Researcher: The target is a YlbF family regulator from Syntrophomonadaceae bacterium, and the binder is a nanobody. Residue numbers simply count along each chain.
Target sequence: MPLHEKYSSQMEAADQSIRDAIRAAQKAYVALEKAKASQIAYEIQHAEMEYQKAMKQLQAAQQHLPYVSAVQQMHFTQAQQMLQENAPQLQ
Starting nanobody sequence: QVQLQESGGGLVQAGGSLRLSCTVSGRPSRNYSLGWFRQAAGKGREFVAAMIWSGDGGYHTDSVKGRFTISKDSAKNTMYLQMNSLKPEDTAVYYCAHIGFLDLADDNLDSYNWGQGTQVTVSS

A model of the two together, with the target as the first chain:
Amino acid sequence: MPLHEKYSSQMEAADQSIRDAIRAAQKAYVALEKAKASQIAYEIQHAEMEYQKAMKQLQAAQQHLPYVSAVQQMHFTQAQQMLQENAPQLQ
Amino acid sequence: QVQLQESGGGLVQAGGSLRLSCTVSGRPSRNYSLGWFRQAAGKGREFVAAMIWSGDGGYHTDSVKGRFTISKDSAKNTMYLQMNSLKPEDTAVYYCAHIGFLDLADDNLDSYNWGQGTQVTVSS
């Protein structure tokens, strides 16, 4: 396998992992805002689930930061901060 | 709606300096980044530098690292790009962009809010 193809695949996988983690954080944020507004029990439970999934994906994706662009590093950091600022008080 | 006004472009000789400004008005989102992108004639718009508005420090593309410094004045709602050691390759229209939290993972630059751009021309 050519060396440049190996590095390109690693960079593509790192980029995708970062994007997926950011999308999970956005989804969790939307779920948290919906649950906060409605106060319906199953929406609160759903938002907690989405939050935990997003935190897990962010933690796993953090190892990929050295392999992605500066703008993606910024996007990841911004997503972490937003989710941390909106952590649920559910347990 | 958020509105962006760029200024500070112009003609400068290679090795010279310019400072770009981007002033934000209207209703920016609570969690956002401001960024500088540039577009050379016949090319796509490319990332230059950005900052998370609530945070410290900046992010920049490799080709400008060490030459360009991003900063802000929170009281004036203004972001700056100090451009030193300018090269002819830096010639482009420079655009300010507002990037909301929900737009972060998109490859679609159309979802950003854009200023009108300011021309930077580096001669020699």
């Amino acid at each position: 396998m050519p060396l440049h193809e190996k590095y390109s695949s690693q960079m593509e996988a790192a980029d995708q992992s970062i994007r997926d983690a950011i999308r999970a954080a956005q989804k969790a944020y939307v779920a948290l805002e919906k649950a906060k507004a409605s106060q319906i029990a199953y929406e609160i439970q759903h938002a907690e689930m989405e939050y935990q999934k997003a935190m897990k994906q962010l933690q796993a994706a953090q190892q990929h930061l050295p392999y992605v662009s500066a703008v993606q590093q910024m996007h990841f950091t911004q997503a972490q901060q937003m989710l941390q600022e909106n952590a649920p008080q559910l347990q | 709606q958020v509105q962006l006004q760029e200024s500070g472009g112009g003609l400068v000789q290679a090795g010279g300096s310019l400072r770009l400004s981007c002033t934000v008005s209207g209703r920016p989102s609570r969690n956002y980044s401001l960024g500088w992108f540039r577009q050379a004639a016949g090319k796509g718009r490319e990332f230059v530098a950005a900052m998370i508005w609530s945070g410290d420090g900046g992010y920049h593309t490799d080709s400008v690292k060490g030459r360009f410094t991003i900063s802000k004045d929170s009281a004036k709602n203004t972001m700056y790009l100090q451009m030193n050691s300018l090269k002819p390759e830096d010639t482009a229209v420079y655009y300010c962009a507002h990037i909301g939290f929900l737009d972060l993972a998109d490859d679609n630059l159309d979802s950003y809010n854009w200023g009108q751009g300011t021309q930077v021309t580096v001669s020699s």

Modeller: Every structure and every verdict here is computed; no affinity has been measured, so "better" or "worse" means only how the predictions rank a mutant.

Researcher: The first mutant puts leucine in place of Tyr59, in the second CDR loop, and leucine in place of Phe101, in the third. How does it stack up against the working design on predicted binding?

Modeller: Roughly level, by prediction, so neither mutation is carried forward. Tyr59 touches the target's Ala70, Gln73 and Met74, and Leu59 holds none of them steadily. Leu101 keeps the backbone hydrogen bond to Gln26 and the contacts with Gln26, Tyr29 and Met82, but gives up Ala25 and Ala79. Leucine is still hydrophobic, which may be why position 101 keeps much of its role. The pair can't tell us what each mutation does alone.

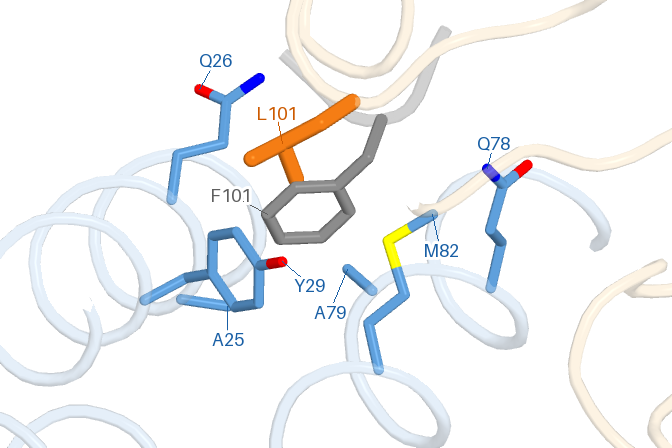
Leucine in place of Phe101, with the target's Ala25, Gln26, Tyr29, Gln78, Ala79 and Met82; the old side chain is gray, the new one orange and the target's residues blue. The close-ups each come from a single predicted structure, whose polar contacts are dashed; the discussion ignores those that don't recur across predictions.

Researcher: Next, phenylalanine in place of Tyr59 and isoleucine in place of Tyr112, which sits late in the third loop. Is predicted binding to the target increased, decreased or unchanged?

Modeller: Decreased, according to the prediction, and the working design stays as it was. Phe59 still lies against the target's Gln73 and Met74 and adds Thr77, while losing Ala70. Tyr112 only grazes His75, and Ile112 has no steady contact. Elsewhere, Asn31 loses its hydrogen bond to Gln78 and its contact with Met82. Both mutations remove a tyrosine hydroxyl, which may matter, but the contacts don't say which change costs more.

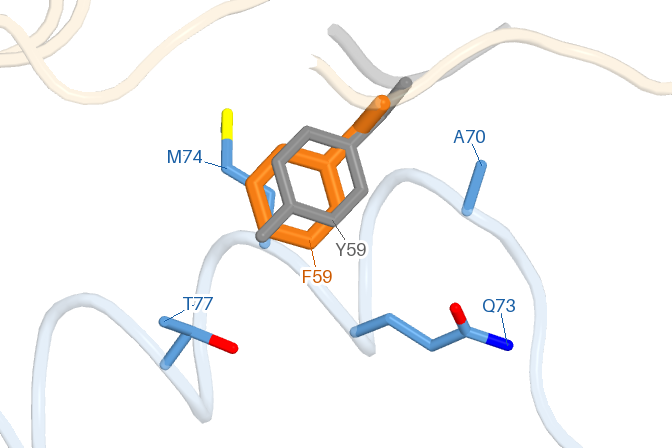
Phenylalanine in place of Tyr59, with the target's Ala70, Gln73, Met74 and Thr77.

Researcher: Now alanine in place of Ser33, in the first loop, with glutamine in place of Leu109, near the end of the third. Is complex formation predicted to be favoured or disfavoured?

Modeller: Neither; predicted formation is unaffected, and the mutations are left out. Ser33 touches the target's Met74 and hydrogen-bonds to Gln78. Ala33 keeps the first contact but, having no hydroxyl, cannot make the second through its side chain. Position 109 has no steady target contact before or after, so it plausibly has little to lose here.

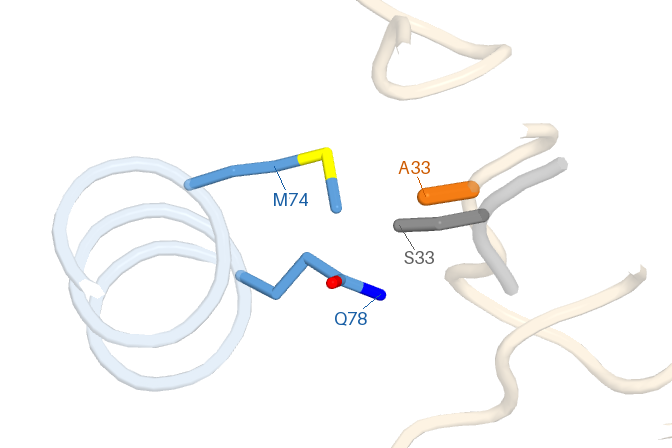
Alanine in place of Ser33, with the target's Met74 and Gln78.

Researcher: What about serine in place of Asn31, in the first loop, and valine in place of Ala105, in the third? Does this mutant attach to the target better than before?

Modeller: No, about as before in the predictions, so the working design is unchanged. Ser31 keeps the hydrogen bond to the target's Gln78 but loses contact with Met82. Val105 still touches Ile22, while the contact with Arg23 and the backbone hydrogen bond to Arg19 disappear. Arg30 gains a salt bridge with Glu33, an attraction between opposite charges that may offset some of the loss.

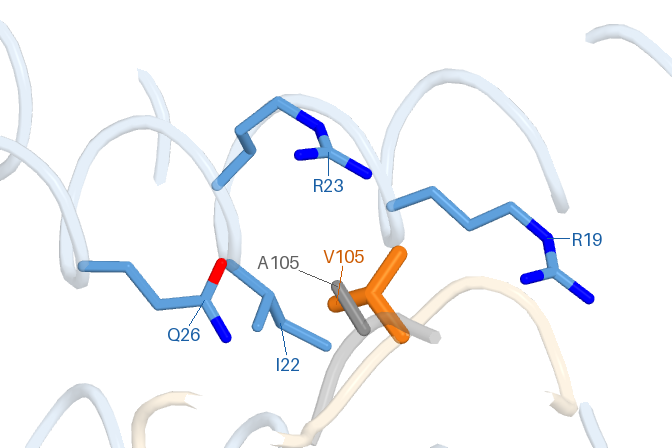
Valine in place of Ala105, with the target's Arg19, Ile22, Arg23 and Gln26.

Researcher: Let's return to leucine in place of Phe101, this time with lysine in place of Asp107, also in the third loop. Does that weaken or strengthen predicted binding?

Modeller: It strengthens it, by prediction, and both mutations enter the working design. Leu101 keeps the backbone hydrogen bond to the target's Gln26 and contacts Tyr29, Ala79 and Met82. The surprise is position 107: Asp107 forms a salt bridge with Arg19, whereas Lys107 lies against the same arginine with a like charge. That exchange alone doesn't explain a gain. Tyr112 now hydrogen-bonds to His75 and the backbone of Ile99 to Gln78, which may help, but the credit can't be divided.

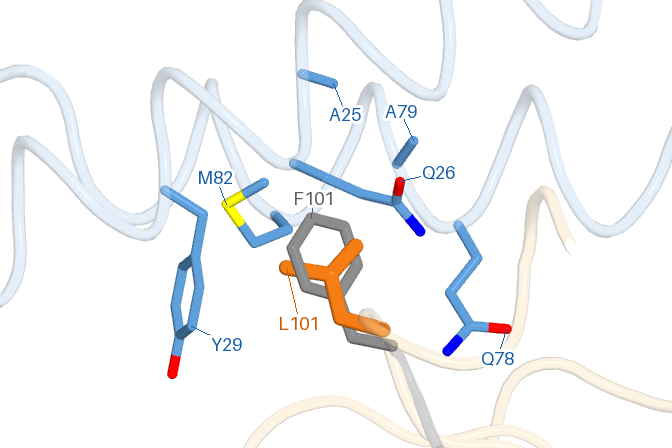
Leucine in place of Phe101, with the target's Ala25, Gln26, Tyr29, Gln78, Ala79 and Met82.

Researcher: With those two in place, take asparagine for Tyr59 and leucine for Tyr112. Good or bad for predicted binding?

Modeller: Bad, the prediction says, and neither is kept. In the working design Tyr59 touches the target's Gln73 and Met74 and hydrogen-bonds to Thr77; Asn59 makes no steady contact. Leu112 trades the hydrogen bond to His75 for contacts with Val71 and Met74. The whole binder also shifts on the target. Losing two aromatic, hydrogen-bonding side chains is a plausible cause, though the pair leaves their shares unknown.

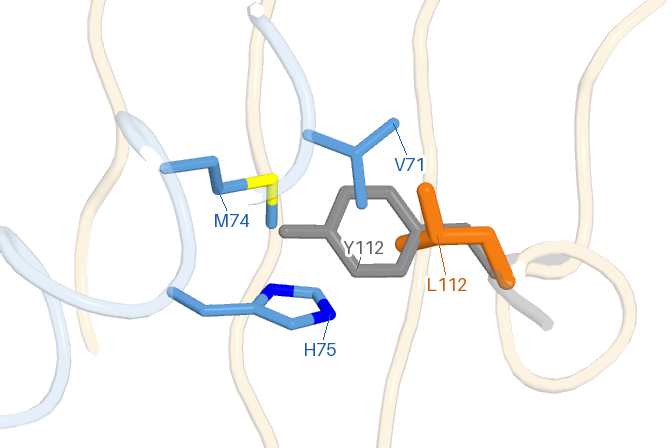
Leucine in place of Tyr112, with the old binder laid onto the new pose and the target's Val71, Met74 and His75 drawn.

Researcher: A single mutation now: glutamine in place of Tyr32, in the first loop. How does it stack up against the working design on predicted binding?

Modeller: Far behind it in the predictions, so Tyr32 stays. The contacts don't explain the size of the drop. Both Tyr32 and Gln32 merely brush the target's Gln78. Neighbouring residues even gain polar contacts, including a salt bridge from Arg30 to Glu85, while Leu101 loses Tyr29 and the backbone of Ile99 loses its hydrogen bond to Gln78.

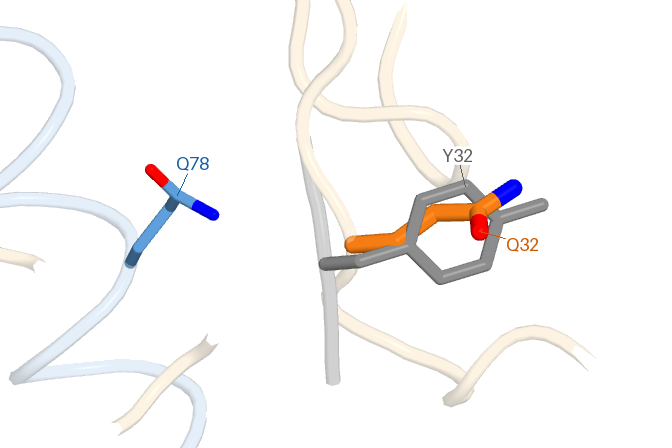
Glutamine in place of Tyr32, with the target's Gln78.

Researcher: Another single mutation: arginine in place of Ile52, in the second loop. Is predicted binding increased, decreased or unchanged?

Modeller: Increased, by prediction, and Arg52 joins the working design. Ile52 touches the target's Met74, Thr77 and Gln78. Arg52 gives up the first two, keeps Gln78, and reaches Gln81, Met82 and Glu85. It forms a salt bridge with Glu85, and its backbone hydrogen-bonds to Gln78. A positive side chain meeting a negative one is the likeliest reason for the gain.

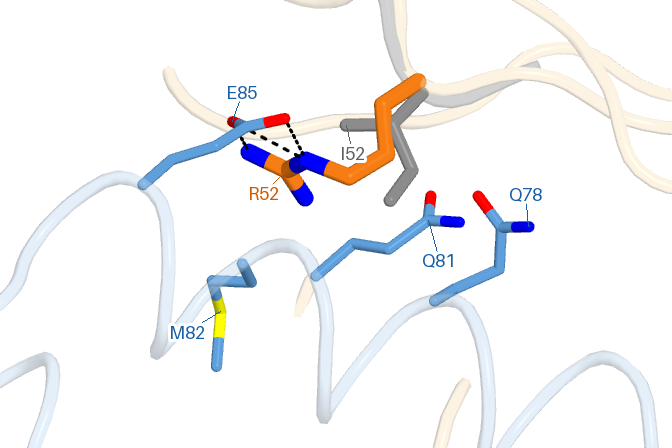
Arginine in place of Ile52, with the old binder laid onto the new pose and the target's Gln78, Gln81, Met82 and Glu85 drawn.

Researcher: Now serine in place of Tyr112, on its own. Is complex formation predicted to be favoured or disfavoured?

Modeller: Strongly disfavoured in the predictions, and Tyr112 remains. It both touches and hydrogen-bonds to the target's His75, and Ser112 does neither. Asn31 also loses Tyr29 and Met82, and Ser54 its hydrogen bond to Glu85. Serine is much smaller and has no aromatic ring, so it probably leaves the space by His75 unfilled.

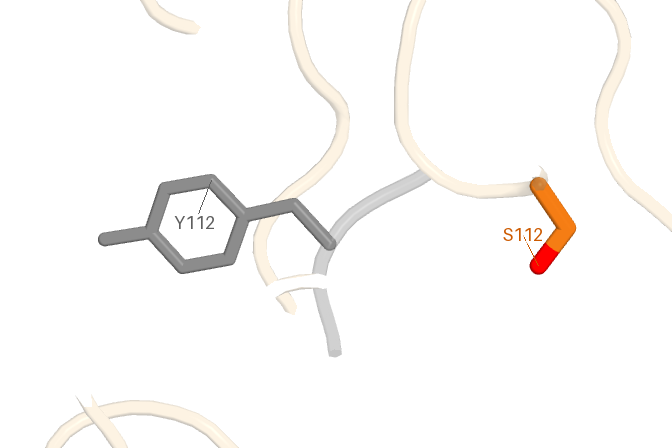
Serine in place of Tyr112, with the old binder laid onto the new pose; no target residue is close enough to be drawn.

Researcher: The next mutant has glycine in place of Ala50, in the second loop, and phenylalanine in place of Leu104, in the third. Does it attach to the target better than before?

Modeller: No, it is predicted to attach far less well, so both are dropped. Ala50 rests against the target's Met74, which Gly50 only grazes. Leu104 touches His75, Gln78 and Ala79 and has a backbone hydrogen bond to His75; Phe104 keeps contact with His75, adds Ile22 and loses the rest. Phenylalanine's bulk may suit this spot poorly, but the two mutations came together.

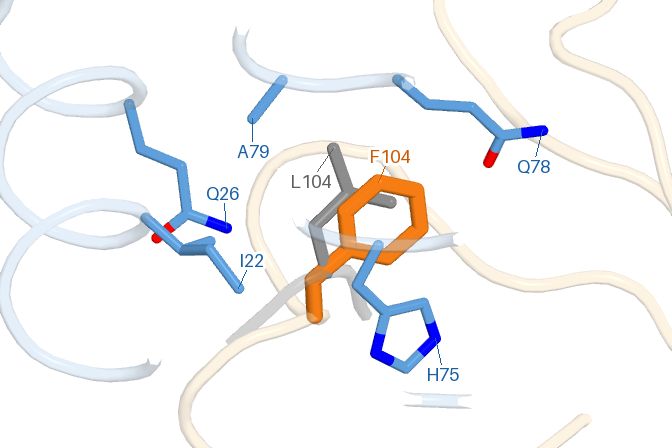
Phenylalanine in place of Leu104, with the target's Ile22, Gln26, His75, Gln78 and Ala79.

Researcher: Suppose phenylalanine goes back in place of Leu101, with tyrosine in place of Asp106 beside it in the third loop. Does that weaken or strengthen predicted binding?

Modeller: It weakens it greatly, by prediction, and the working design stands. The modelled complex is too uncertain to read new contacts from, so they can't explain the loss. Before the change, Leu101 touches the target's Gln26, Tyr29 and Met82, with a backbone hydrogen bond to Gln26, while Asp106 only skims Arg19, Gln72 and His75. Which mutation does the damage is unknown.

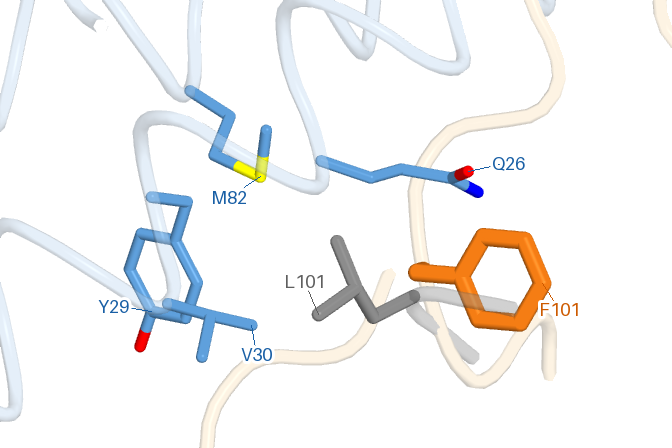
Phenylalanine in place of Leu101, with the variant laid onto the earlier design's pose and the target's Gln26, Tyr29, Val30 and Met82 drawn.

Researcher: Then leucine in place of Tyr59 and valine in place of Leu109. Good or bad for predicted binding?

Modeller: Neither good nor bad, as predicted, and neither mutation is adopted. Tyr59 now touches the target's Gln73, Met74 and Thr77 and hydrogen-bonds to Gln73. Leu59 keeps Met74 and Thr77 but loses Gln73. Val109 holds the same contact with Val71 as Leu109. Both replacements are hydrophobic, which plausibly preserves enough of the surface.

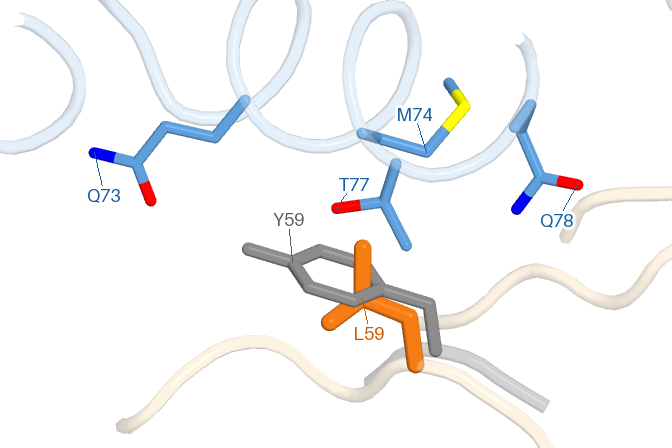
Leucine in place of Tyr59, with the target's Gln73, Met74, Thr77 and Gln78.

Researcher: Try phenylalanine in place of Leu101 again, now with threonine in place of Leu104. How does this mutant stack up against the working design on predicted binding?

Modeller: Behind it, by prediction, so both leucines stay. Phe101 keeps all of Leu101's contacts and adds the target's Ala25 and Ala79. Thr104 keeps His75 and gains a hydrogen bond to Gln26, but loses Gln78 and Ala79. Threonine's smaller, more polar side chain may be the weak point, though changes elsewhere, such as Asn31 losing Met82, blur the picture.

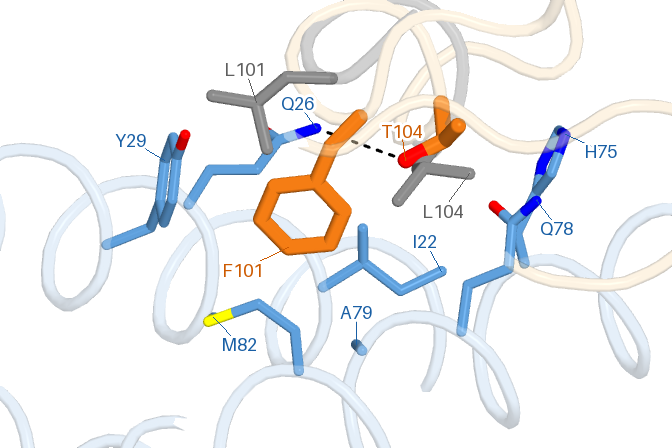
Phenylalanine in place of Leu101 and threonine in place of Leu104, with the target's Ile22, Gln26, Tyr29, His75, Gln78, Ala79 and Met82.

Researcher: What of tryptophan in place of Tyr59 with aspartate in place of Leu101? Is predicted binding increased, decreased or unchanged?

Modeller: Decreased in the predictions, and the working design is kept. Trp59 still touches the target's Met74 and Thr77 but loses contact and hydrogen bond with Gln73. Asp101 barely reaches Met82, losing Gln26 and Tyr29. A charged side chain is a poor substitute for a hydrophobic one beside Tyr29 and Met82, a likely contributor, but the tryptophan isn't cleared.

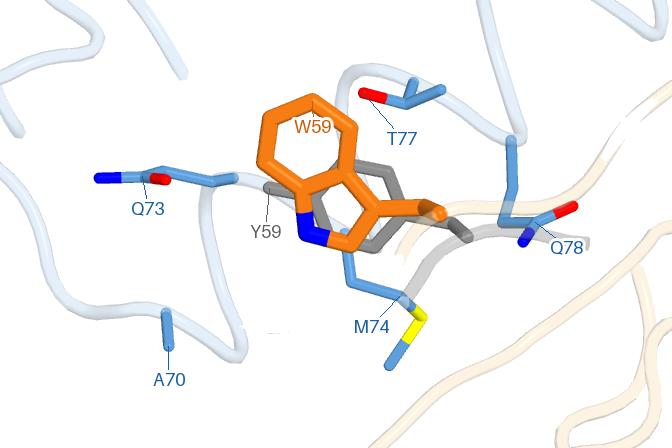
Tryptophan in place of Tyr59, with the target's Ala70, Gln73, Met74, Thr77 and Gln78.

Researcher: Now glutamate in place of Leu109, alone. Is complex formation predicted to be favoured or disfavoured?

Modeller: Neither; formation is predicted to be unaffected, and Leu109 stays. Glu109 still touches the target's Val71, as leucine does. Ser54 loses its hydrogen bond to Glu85, while Leu102 gains Tyr29 and Met82. The retained contact may be why even a charged side chain is tolerated.

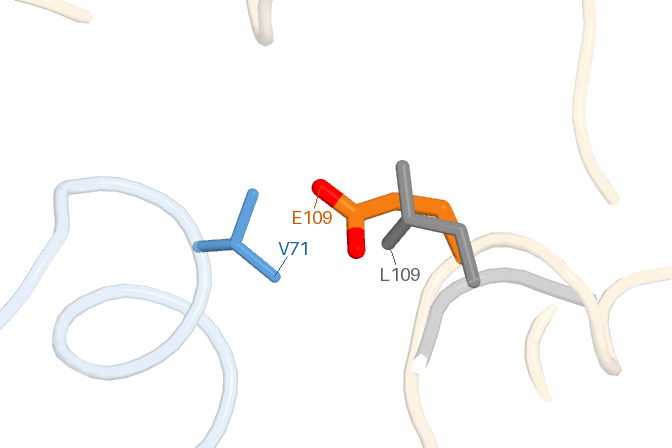
Glutamate in place of Leu109, with the target's Val71.

Researcher: And glutamine in place of Arg52, alone? Does the binder attach to the target better than before?

Modeller: No, it is predicted to attach less well, so Arg52 stays. Gln52 only skims the target's Gln78 and Gln81. The salt bridge to Glu85, the backbone hydrogen bond to Gln78 and the contact with Met82 all go. Glutamine is polar but uncharged, so it cannot replace the attraction to Glu85, the probable reason for the loss.

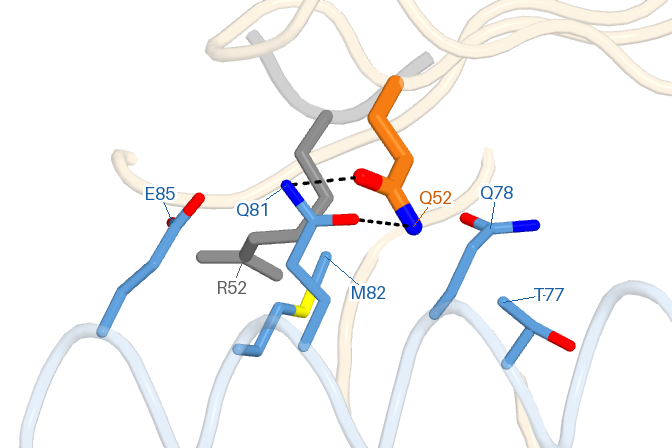
Glutamine in place of Arg52, with the target's Thr77, Gln78, Gln81, Met82 and Glu85.

Researcher: Next, tyrosine in place of Gly57, in the second loop, and phenylalanine in place of Leu102, in the third. Does this weaken or strengthen predicted binding?

Modeller: It strengthens it, by prediction, and both mutations are carried forward. Gly57 has no steady contact, whereas Tyr57 lies against the target's Thr77 and Gln81. Leu102 only grazes Gln26; Phe102 rests on Gln26 and Val30. Two larger aromatic side chains cover more of the target, which plausibly helps, but their separate contributions are unknown.

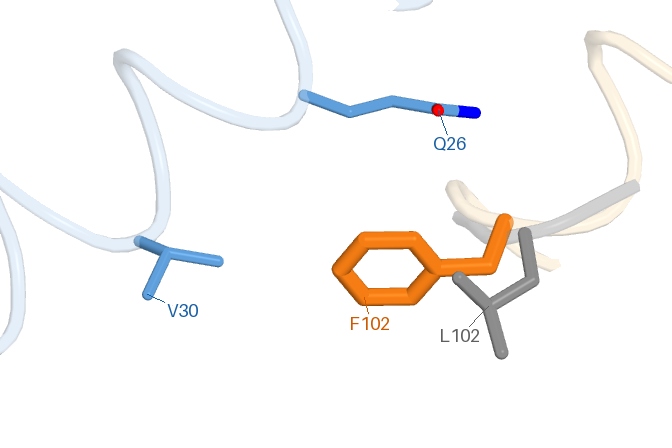
Phenylalanine in place of Leu102, with the target's Gln26 and Val30.

Researcher: Then lysine in place of Tyr59 and lysine in place of Ile99, in the third loop. Good or bad for predicted binding?

Modeller: Very bad, the prediction says, and neither is kept. The new complex can't be placed reliably, so its contacts are unknown. What is at stake is Tyr59's hold on the target's Gln73, Met74 and Thr77, and Ile99's contact with Met74. Putting two positive charges beside Met74 is a plausible problem, though the mutant can't show which matters more.

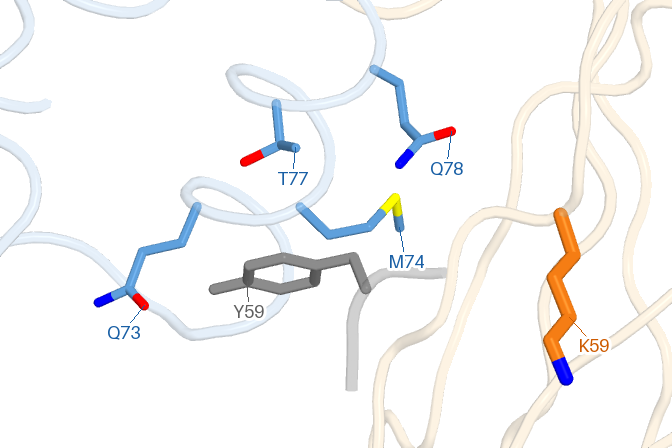
Lysine in place of Tyr59, with the variant laid onto the earlier design's pose and the target's Gln73, Met74, Thr77 and Gln78 drawn.

Researcher: So which design is the overall best?

Modeller: The working design after the tyrosine and phenylalanine mutations at 57 and 102. It also carries Leu101, Lys107 and Arg52, and is predicted to be far better than the start.
Final nanobody sequence: QVQLQESGGGLVQAGGSLRLSCTVSGRPSRNYSLGWFRQAAGKGREFVAAMRWSGDYGYHTDSVKGRFTISKDSAKNTMYLQMNSLKPEDTAVYYCAHIGLFDLADKNLDSYNWGQGTQVTVSS

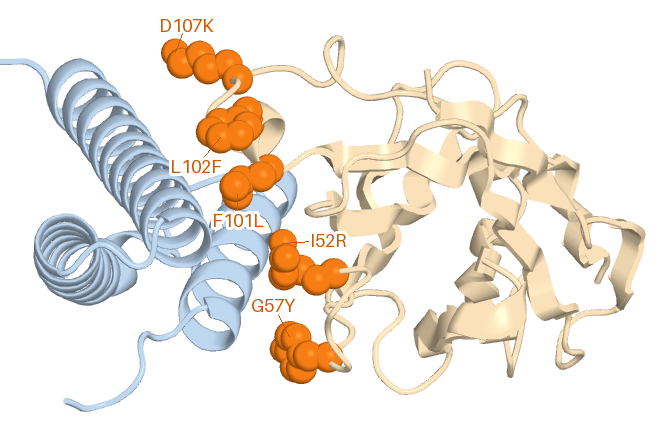
The whole final complex, with the target pale blue, the binder pale orange, and the side chains that differ from the start shown as orange spheres.

Researcher: What does this target want from a binder?

Modeller: The predictions favor a mostly hydrophobic and aromatic surface with charge placed precisely. The clearest lesson is binder position 52: arginine, facing the target's Glu85, beats both isoleucine and glutamine. Position 112 favors tyrosine beside His75; serine alone is far worse, and isoleucine and leucine appear only in losing pairs.

In the third loop, leucine at 101 suits the surface around Gln26, Tyr29 and Met82. Phenylalanine there isn't ruled out, since its setbacks came with other mutations; aspartate also lost only in a pair. Leucine at 104 is the safer choice over phenylalanine or threonine, with the same doubt. Aromatic residues at 57 and 102 are favored together, as are Leu101 and Lys107, without a clear reason for the lysine.

Position 59 seems to tolerate leucine, which stayed level in two pairs. Phenylalanine, asparagine, tryptophan and lysine all came in losing pairs, so tyrosine remains the cautious choice. Keep Tyr32 too, even though its contacts don't explain why. Position 109 is forgiving: valine, glutamine and glutamate all stayed level, glutamate on its own. Above all, avoid stripping side chains away from His75 or Glu85, and be wary of placing charge against Met74 or Met82.